# A nanobody against a carrier domain-containing protein

The target was a carrier domain-containing protein from a Candidatus Rokubacteria bacterium.

Target sequence: MGDEPTLEGVQAIITRIADRSPAGAGPDTPLTEDGFALDSLCLLRVILACEETFQVLFDPDTDFTDQTLKTVRTLFDLIESKRRG

Starting nanobody, numbered sequentially along the chain: EVQLLESGGGLVQPGGSLRLSCAASGRTSSVVAMGWFRQAPGKGREFVATIILKLGSTYYGDSVKGRFTISRDNSKNTAYLQMNSLRAEDTAVYYCAALGTEGTSATDIDDYAYWGQGTQVTVSS

The two are predicted to dock like this:
Amino acid sequence: MGDEPTLEGVQAIITRIADRSPAGAGPDTPLTEDGFALDSLCLLRVILACEETFQVLFDPDTDFTDQTLKTVRTLFDLIESKRRG
Amino acid sequence: EVQLLESGGGLVQPGGSLRLSCAASGRTSSVVAMGWFRQAPGKGREFVATIILKLGSTYYGDSVKGRFTISRDNSKNTAYLQMNSLRAEDTAVYYCAALGTEGTSATDIDDYAYWGQGTQVTVSS
């Protein structure tokens, strides 16, 4: 059944695409300027890598908000919601 | 293959407005951003504006910030460039361009894989 999403797996994808990790990075680390500092194209790449890795499909009209794309944890929660739905 | 269908150019007086459209067809799932570059007579192509289709994030060249607005309609795979407060120096051929999944920069001409045929915009009194 493919890869089960975990907080560590999501963080690993983010770290690889950002090519950096802030000190003390964890589930509440922001994806943007206060944390991993992903620009919009890198953030899109994280989203696409998550779709492929965890076999989920996001709806760009509803799923991508300031709340869902805020931290490692909120992205993980979004992924979980698309797997169970 | 992706094809880009452009429309909306023309002749306008200084201070006027034009709206460009660019519709993508074909293998559109591989397109992550759409935008415009422009080429004035005797010059190279200059970045104008780009929008990340799924996120809605926008990028603008310094010479057009505050005057041009890029937007999109994902249901039509179409980007729009609203050009306000046009000046003579905006006269150029405007090329729609699309960034594929392998592109790494929204503003670098060399990363854009797909190109329209161009549309003339002329700003003259």
């Amino acid at each position: 059944m493919g890869d089960e999403p975990t907080l560590e797996g999501v963080q690993a994808i983010i770290t690889r695409i950002a090519d950096r990790s802030p000190a003390g990075a964890g589930p509440d680390t922001p994806l943007t300027e206060d944390g991993f500092a992903l620009d919009s194209l890198c953030l899109l790449r994280v989203i696409l890598a998550c779709e492929e890795t965890f076999q989920v499909l996001f709806d760009p009209d509803t799923d991508f908000t300031d709340q869902t794309l805020k931290t490692v944890r909120t992205l993980f929660d979004l992924i979980e919601s698309k797997r169970r739905g | 293959e992706v094809q880009l269908l452009e429309s909306g150019g023309g002749l306008v007086q200084p201070g006027g407005s034009l709206r460009l459209s660019c519709a993508a067809s074909g293998r559109t799932s591989s397109v992550v951003a759409m935008g415009w570059f422009r080429q004035a007579p005797g010059k190279g192509r200059e970045f104008v504006a780009t929008i990340i289709l799924k996120l809605g994030s926008t990028y603008y060249g310094d010479s057009v910030k505050g005057r041009f607005t890029i937007s999109r309609d994902n249901s039509k795979n179409t980007a729009y460039l609203q050009m306000n407060s046009l000046r003579a120096e905006d006269t150029a051929v405007y090329y729609c361009a699309a960034l594929g999944t392998e592109g790494t920069s929204a503003t670098d001409i060399d990363d854009y894989a797909y190109w329209g045929q161009g549309t003339q915009v002329t700003v003259s009194s």

All structures and binding effects here were predicted by a model, and none is an experimental finding.

## CDR2 and the target's leucine-rich helix

We began with L55V in the binder's CDR2, where Leu55 rested against the target's Ser40, Leu43, Leu44 and Phe64. Predicted binding strength was lower than for the starting design, which remained the current lead. The model could not place the variant with confidence. Valine is shorter and branches close to the backbone, so it probably could not reach this largely nonpolar patch.

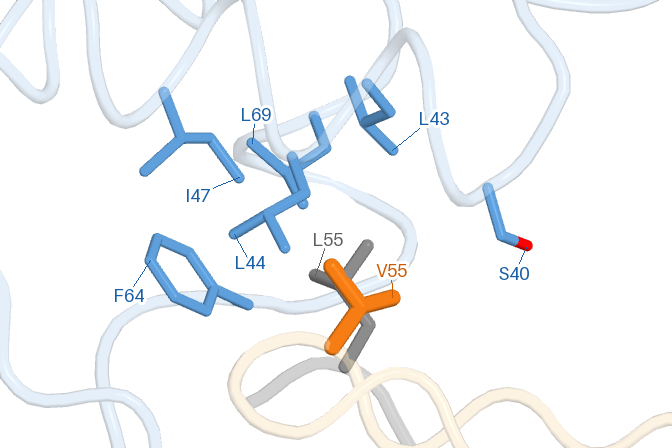
L55V beside the target's Ser40, Leu43, Leu44 and Phe64, with the old side chain gray, the new one orange and target residues blue. Throughout, dashed lines are the polar contacts of just the one model drawn; only those that persist from model to model count as bonds in the text.

Next came Y59K, at a CDR2 tyrosine that only grazed the target's Ser40 and Leu41. In this model, the binder appeared about as good as before, and the current lead stayed. Lys59 found no lasting partner. Elsewhere, the binder's Leu55 left the target's Ser40, its Ile52 met that serine, and its Lys54 formed a salt bridge with the target's Glu51. The tyrosine had apparently contributed little in this setting.

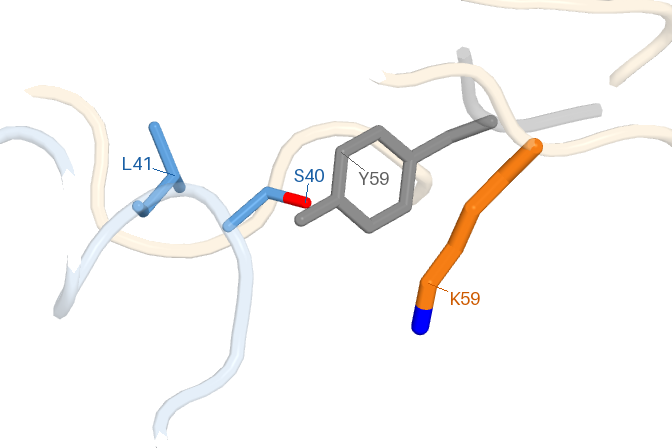
Y59K with the target's Ser40 and Leu41.

The mutation I52D replaced a CDR2 isoleucine that lay against the target's Leu44. Afterwards the complex was predicted to be less stable, and we kept isoleucine. No reliable pose emerged. A carboxylate is costly to take out of water, and a leucine surface would offer it nothing in return.

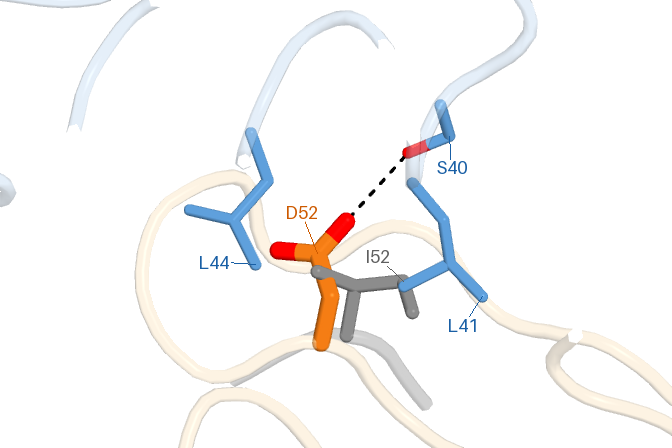
I52D with the target's Ser40, Leu41 and Leu44.

## CDR3 near Arg45 and Leu41

In CDR3, T101D changed a threonine that just brushed the target's Arg45. The variant was expected to bind about as readily as the current lead and was not adopted. Aspartate might have paired with the arginine, but it made no steady contact. Opposite charges help only when the geometry brings them together.

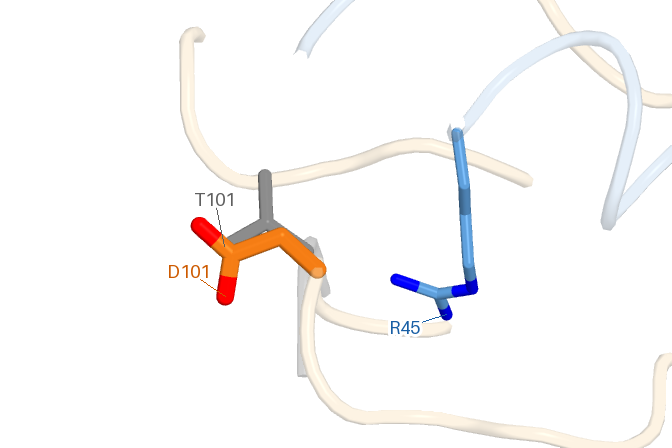
T101D with the target's Arg45.

Further along that loop, A106Y replaced an alanine in marginal contact with the target's Leu41. Computed binding strength fell below that of the current lead, so alanine stayed. The variant had no trustworthy pose. The large ring may have disturbed the shape of CDR3, although the contacts did not settle this.

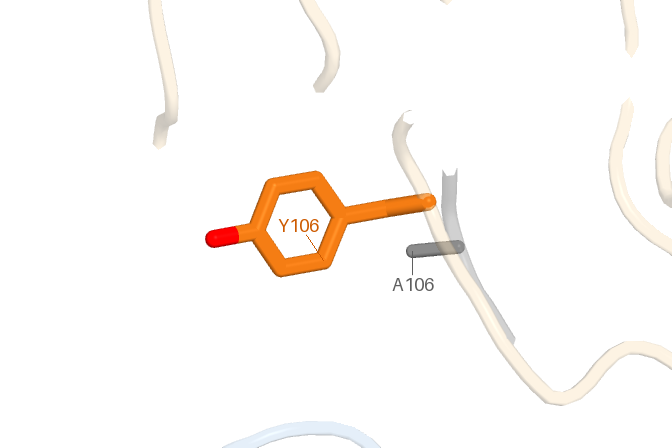
A106Y, with no target residue close enough to be drawn.

## CDR2 around Leu44

With I52L, the isoleucine against the target's Leu44 gave way to its isomer. The model rated the binder about the same, and the current lead was unchanged. Leu52 settled on the target's Ser40 and Leu41, while the binder's Lys54 paired with the target's Glu51. Meanwhile the binder's Val32, Leu55 and Gly103 lost their respective contacts with the target's Leu44, Ser40 and Arg45. Gains and losses seem to have balanced.

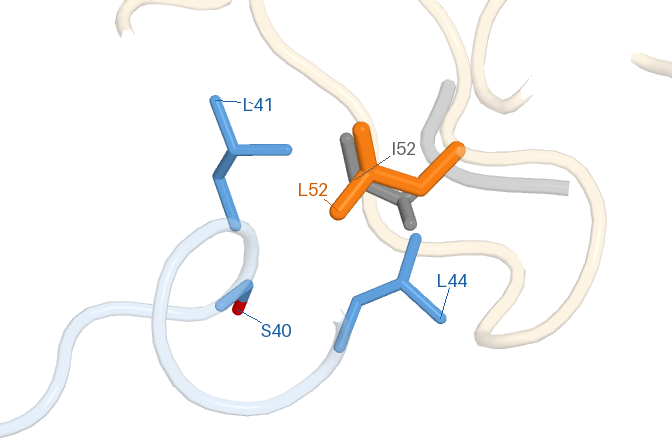
I52L with the target's Ser40, Leu41 and Leu44.

The trial of K54L concerned a CDR2 lysine lying along the target's Leu44 and Pro60. Following this mutation, the modelled complex was less stable, and lysine was retained. The binding pose became uncertain. Nonpolar character alone evidently did not suffice, perhaps because leucine lacks both lysine's reach and a polar tip for the target's nearby Glu51.

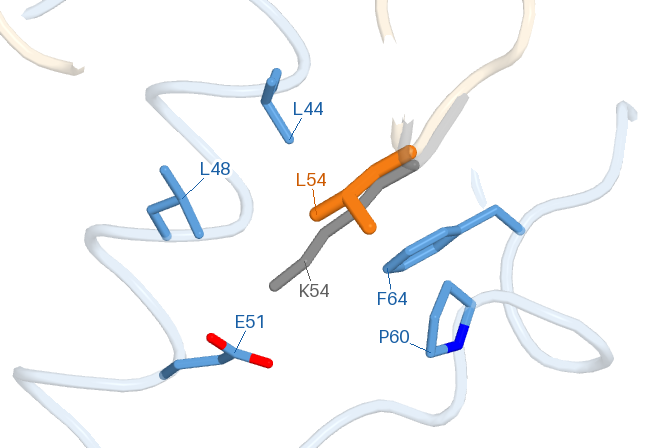
K54L with the target's Leu44, Leu48, Glu51, Pro60 and Phe64.

## CDR2 around Ser40

Then came S57I, at a CDR2 serine that was hydrogen-bonded to the target's Ser40. The binder was now predicted to bind far more readily, and this variant became the current lead. Ile57 packed against Ser40, and the binder's Tyr59 took over hydrogen bonding to it, while Leu55 lost touch with it. The binder's Lys54 gained contact with the target's Leu48 and a salt bridge to Glu51. The bulkier side chain may have seated the whole loop more favorably.

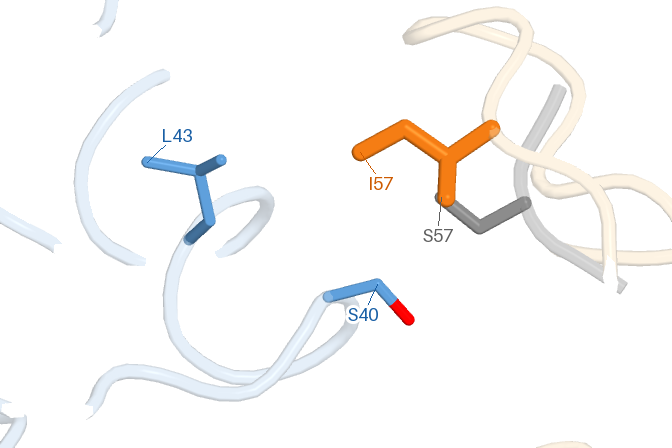
S57I with the target's Ser40 and Leu43.

At the same position, I57T replaced the isoleucine now resting on the target's Ser40. Predicted binding strength was far below that of the current lead, so isoleucine stayed. Thr57 both touched Ser40 and hydrogen-bonded to it, but the binder's Tyr59 lost its hold on that serine. New contacts from the binder's Ile52 to the target's Leu41, and from Leu55 to Ser40, did not compensate. A hydroxyl here may compete with Tyr59 while supplying less nonpolar bulk.

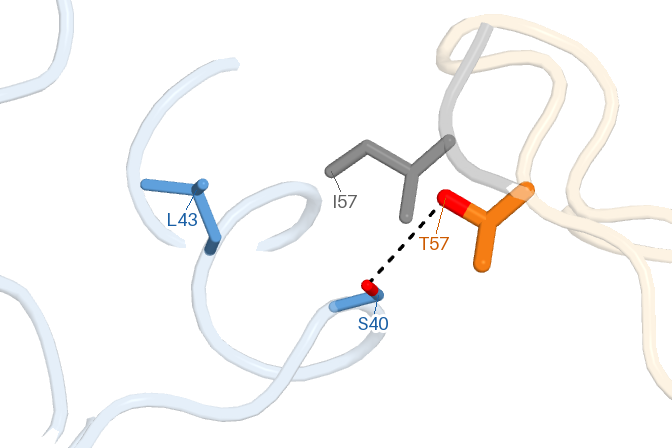
I57T with the target's Ser40 and Leu43.

The mutation I57A cut that same isoleucine, against the target's Ser40, back to a methyl group. In this model, it left the binder much worse at binding and was set aside. No dependable pose was found. Since alanine has no hydroxyl either, the benefit of isoleucine probably came from its size and shape, beyond simply removing a polar group.

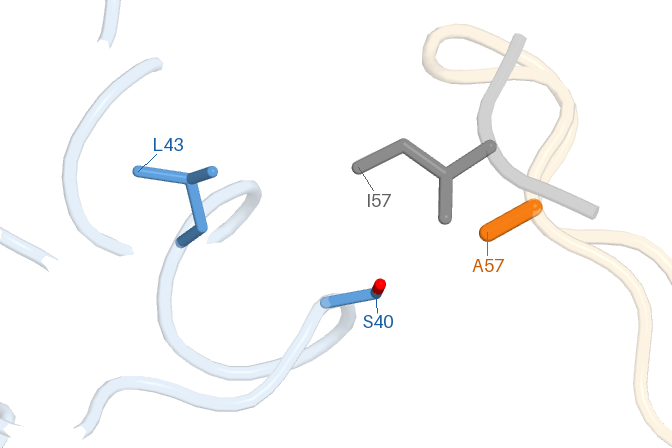
I57A with the target's Ser40 and Leu43.

In the current lead, the binder's Ile52 only skimmed the target's Ser40, Leu41 and Leu44, and I52F put a ring there. The resulting complex was computed to be far less stable, and we discarded it. Its arrangement could not be predicted with confidence. Light contact need not mean spare room: this position seemed to accept isoleucine or leucine, but neither a charged nor an aromatic replacement.

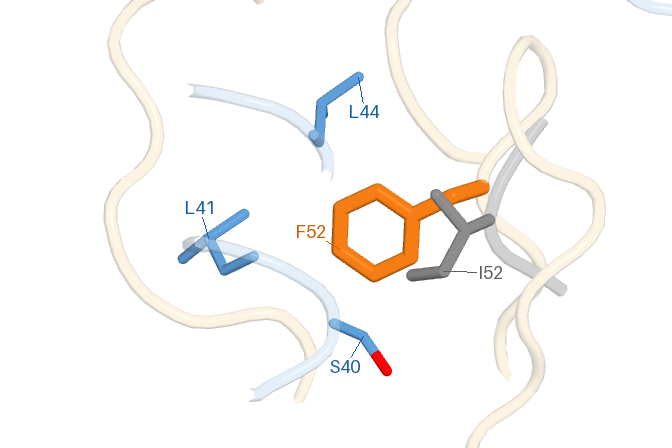
I52F with the target's Ser40, Leu41 and Leu44.

## The patch near Phe64 and the helix near Leu48

The mutation L55V came up again, now alongside Ile57, with the binder's Leu55 nestled against the target's Leu43, Leu44 and Phe64. The variant was expected to bind much less readily, and the current lead held. Once more there was no convincing pose. Seeing this in both backgrounds strengthened the inference that the patch needs leucine's reach.

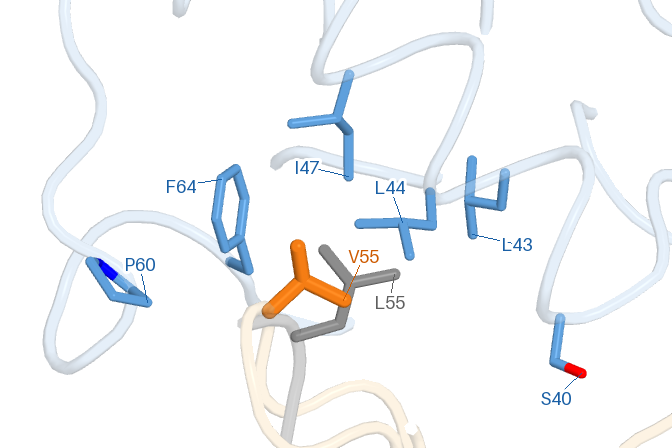
L55V with the target's Leu43, Leu44, Ile47 and Phe64.

In CDR3, T101L replaced a threonine that by now had no persistent contact with the target. Modelled binding strength was roughly level with the current lead, and threonine stayed. Leu101 hydrogen-bonded to the target's Arg45 through its backbone, which requires no particular side chain. With threonine, aspartate and leucine faring alike, this position appeared to matter little.

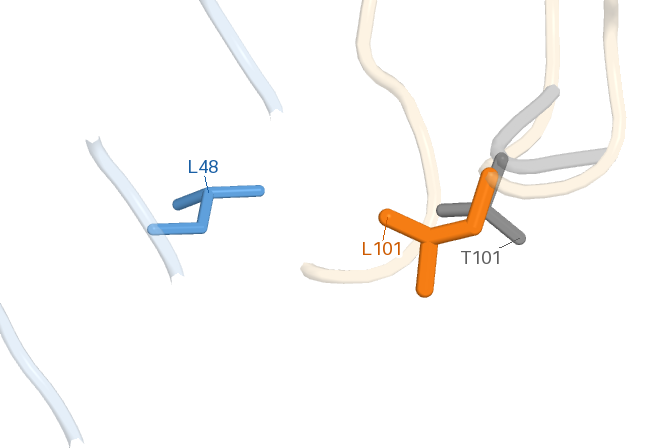
T101L with the target's Leu48.

Back in CDR2, K54Y replaced the lysine that touched the target's Leu44, Leu48 and Pro60 and formed the salt bridge with Glu51. The model judged the variant better at binding, and it became the current lead, carrying Ile57 with it. Tyr54 kept those neighbors, added the target's Ile47 and Phe64, and hydrogen-bonded to Glu51 and the backbone of Phe58. Its ring probably filled the nonpolar space between helix and loop while its hydroxyl satisfied the polar groups, a combination leucine could not offer.

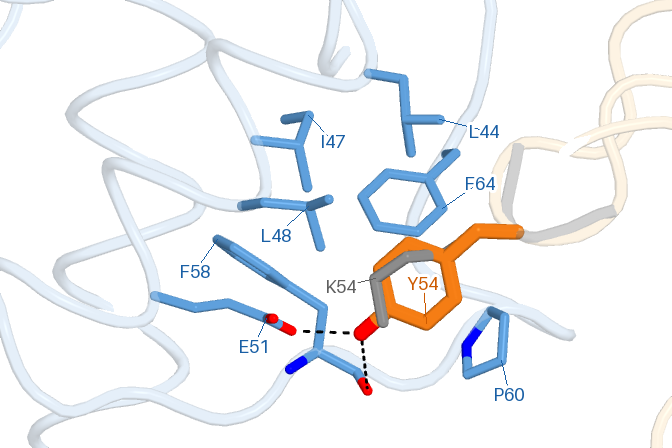
K54Y with the target's Leu44, Ile47, Leu48, Glu51, Phe58, Pro60 and Phe64.

## Around Leu41, Ser40 and Glu51

The trial of L99F enlarged a CDR3 leucine that leaned on the target's Leu41. Following the mutation, the predicted complex was much less stable, so leucine was kept. Phe99 still touched Leu41, and the contacts did not explain the drop. The rigid ring may simply have fitted less comfortably.

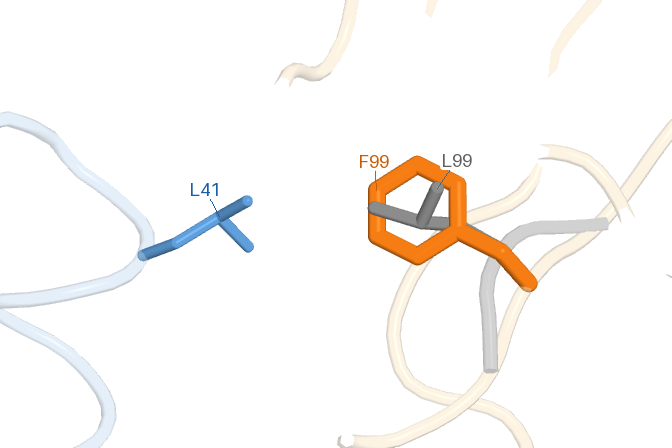
L99F with the target's Leu41.

With Y59H, we returned to the CDR2 tyrosine, which now both packed against the target's Ser40 and hydrogen-bonded to it. The binder was predicted to bind more readily, and this variant became the current lead. His59 kept the hydrogen bond without the packing, and the binder's Ile52 regained firm contact with the target's Leu44. The smaller ring may have let the loop settle while still pairing with the serine, which lysine had not done in the starting background.

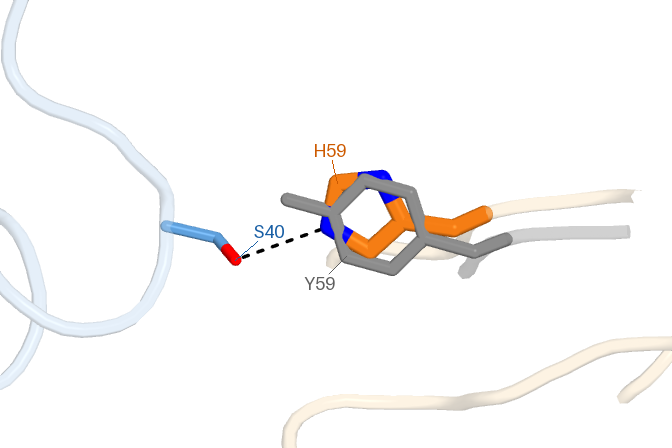
Y59H with the target's Ser40.

The mutation Y54W replaced the tyrosine that was hydrogen-bonded to the target's Glu51 and surrounded by its Leu44, Ile47, Leu48, Pro60 and Phe64. Computed binding strength was far lower than for the current lead, and tyrosine stayed. The model reached no firm pose. Tryptophan was probably too wide for the space, and its ring nitrogen could not stand in for the hydroxyl at tyrosine's tip.

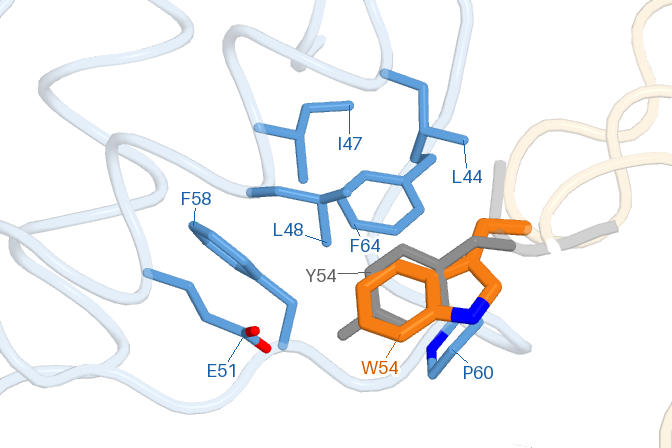
Y54W with the target's Leu44, Ile47, Leu48, Glu51, Phe58, Pro60 and Phe64.

## The whole interface

The best design carried S57I, K54Y and Y59H, all in CDR2. It had a confidently modelled interface and was predicted to bind far better than the starting nanobody.

Final sequence: EVQLLESGGGLVQPGGSLRLSCAASGRTSSVVAMGWFRQAPGKGREFVATIILYLGITHYGDSVKGRFTISRDNSKNTAYLQMNSLRAEDTAVYYCAALGTEGTSATDIDDYAYWGQGTQVTVSS

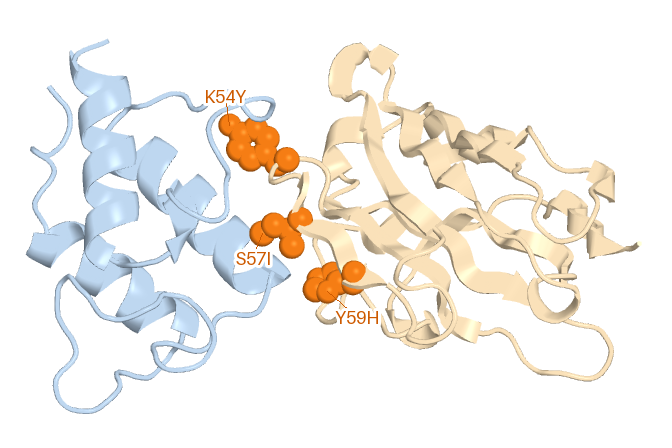
The final complex, with the target pale blue, the binder pale orange and the side chains that differ from the start shown as orange spheres.

So what did this target want? The predictions favored covering the nonpolar surface around its Leu44 with closely fitting side chains, led by CDR2. At binder position 54 that meant tyrosine, with its ring between helix and loop and its hydroxyl at the target's Glu51. At position 55 it meant leucine, reaching the target's Leu43, Leu44, Ile47 and Phe64, and at 52, isoleucine or leucine.

Near the target's Ser40, the predictions favored histidine at binder position 59 as a hydrogen-bond partner and isoleucine at 57. Ile57 was not among the final model's main contacts, so its role may have been partly to position its neighbors. In support, the binder's Leu99 covered the target's Leu41, its Val32 touched Leu44, and its framework Arg72 hydrogen-bonded to the backbone of Pro60. Binder position 101 tolerated everything tried.

The predictions argued against shortening the binder's side chains at 55 or 57, placing a hydroxyl at 57 or a negative charge at 52, and using leucine or tryptophan at 54. They also disfavored aromatic bulk at 52, 99 and 106. A ring was favored only where it appeared to fit and had a polar partner to meet.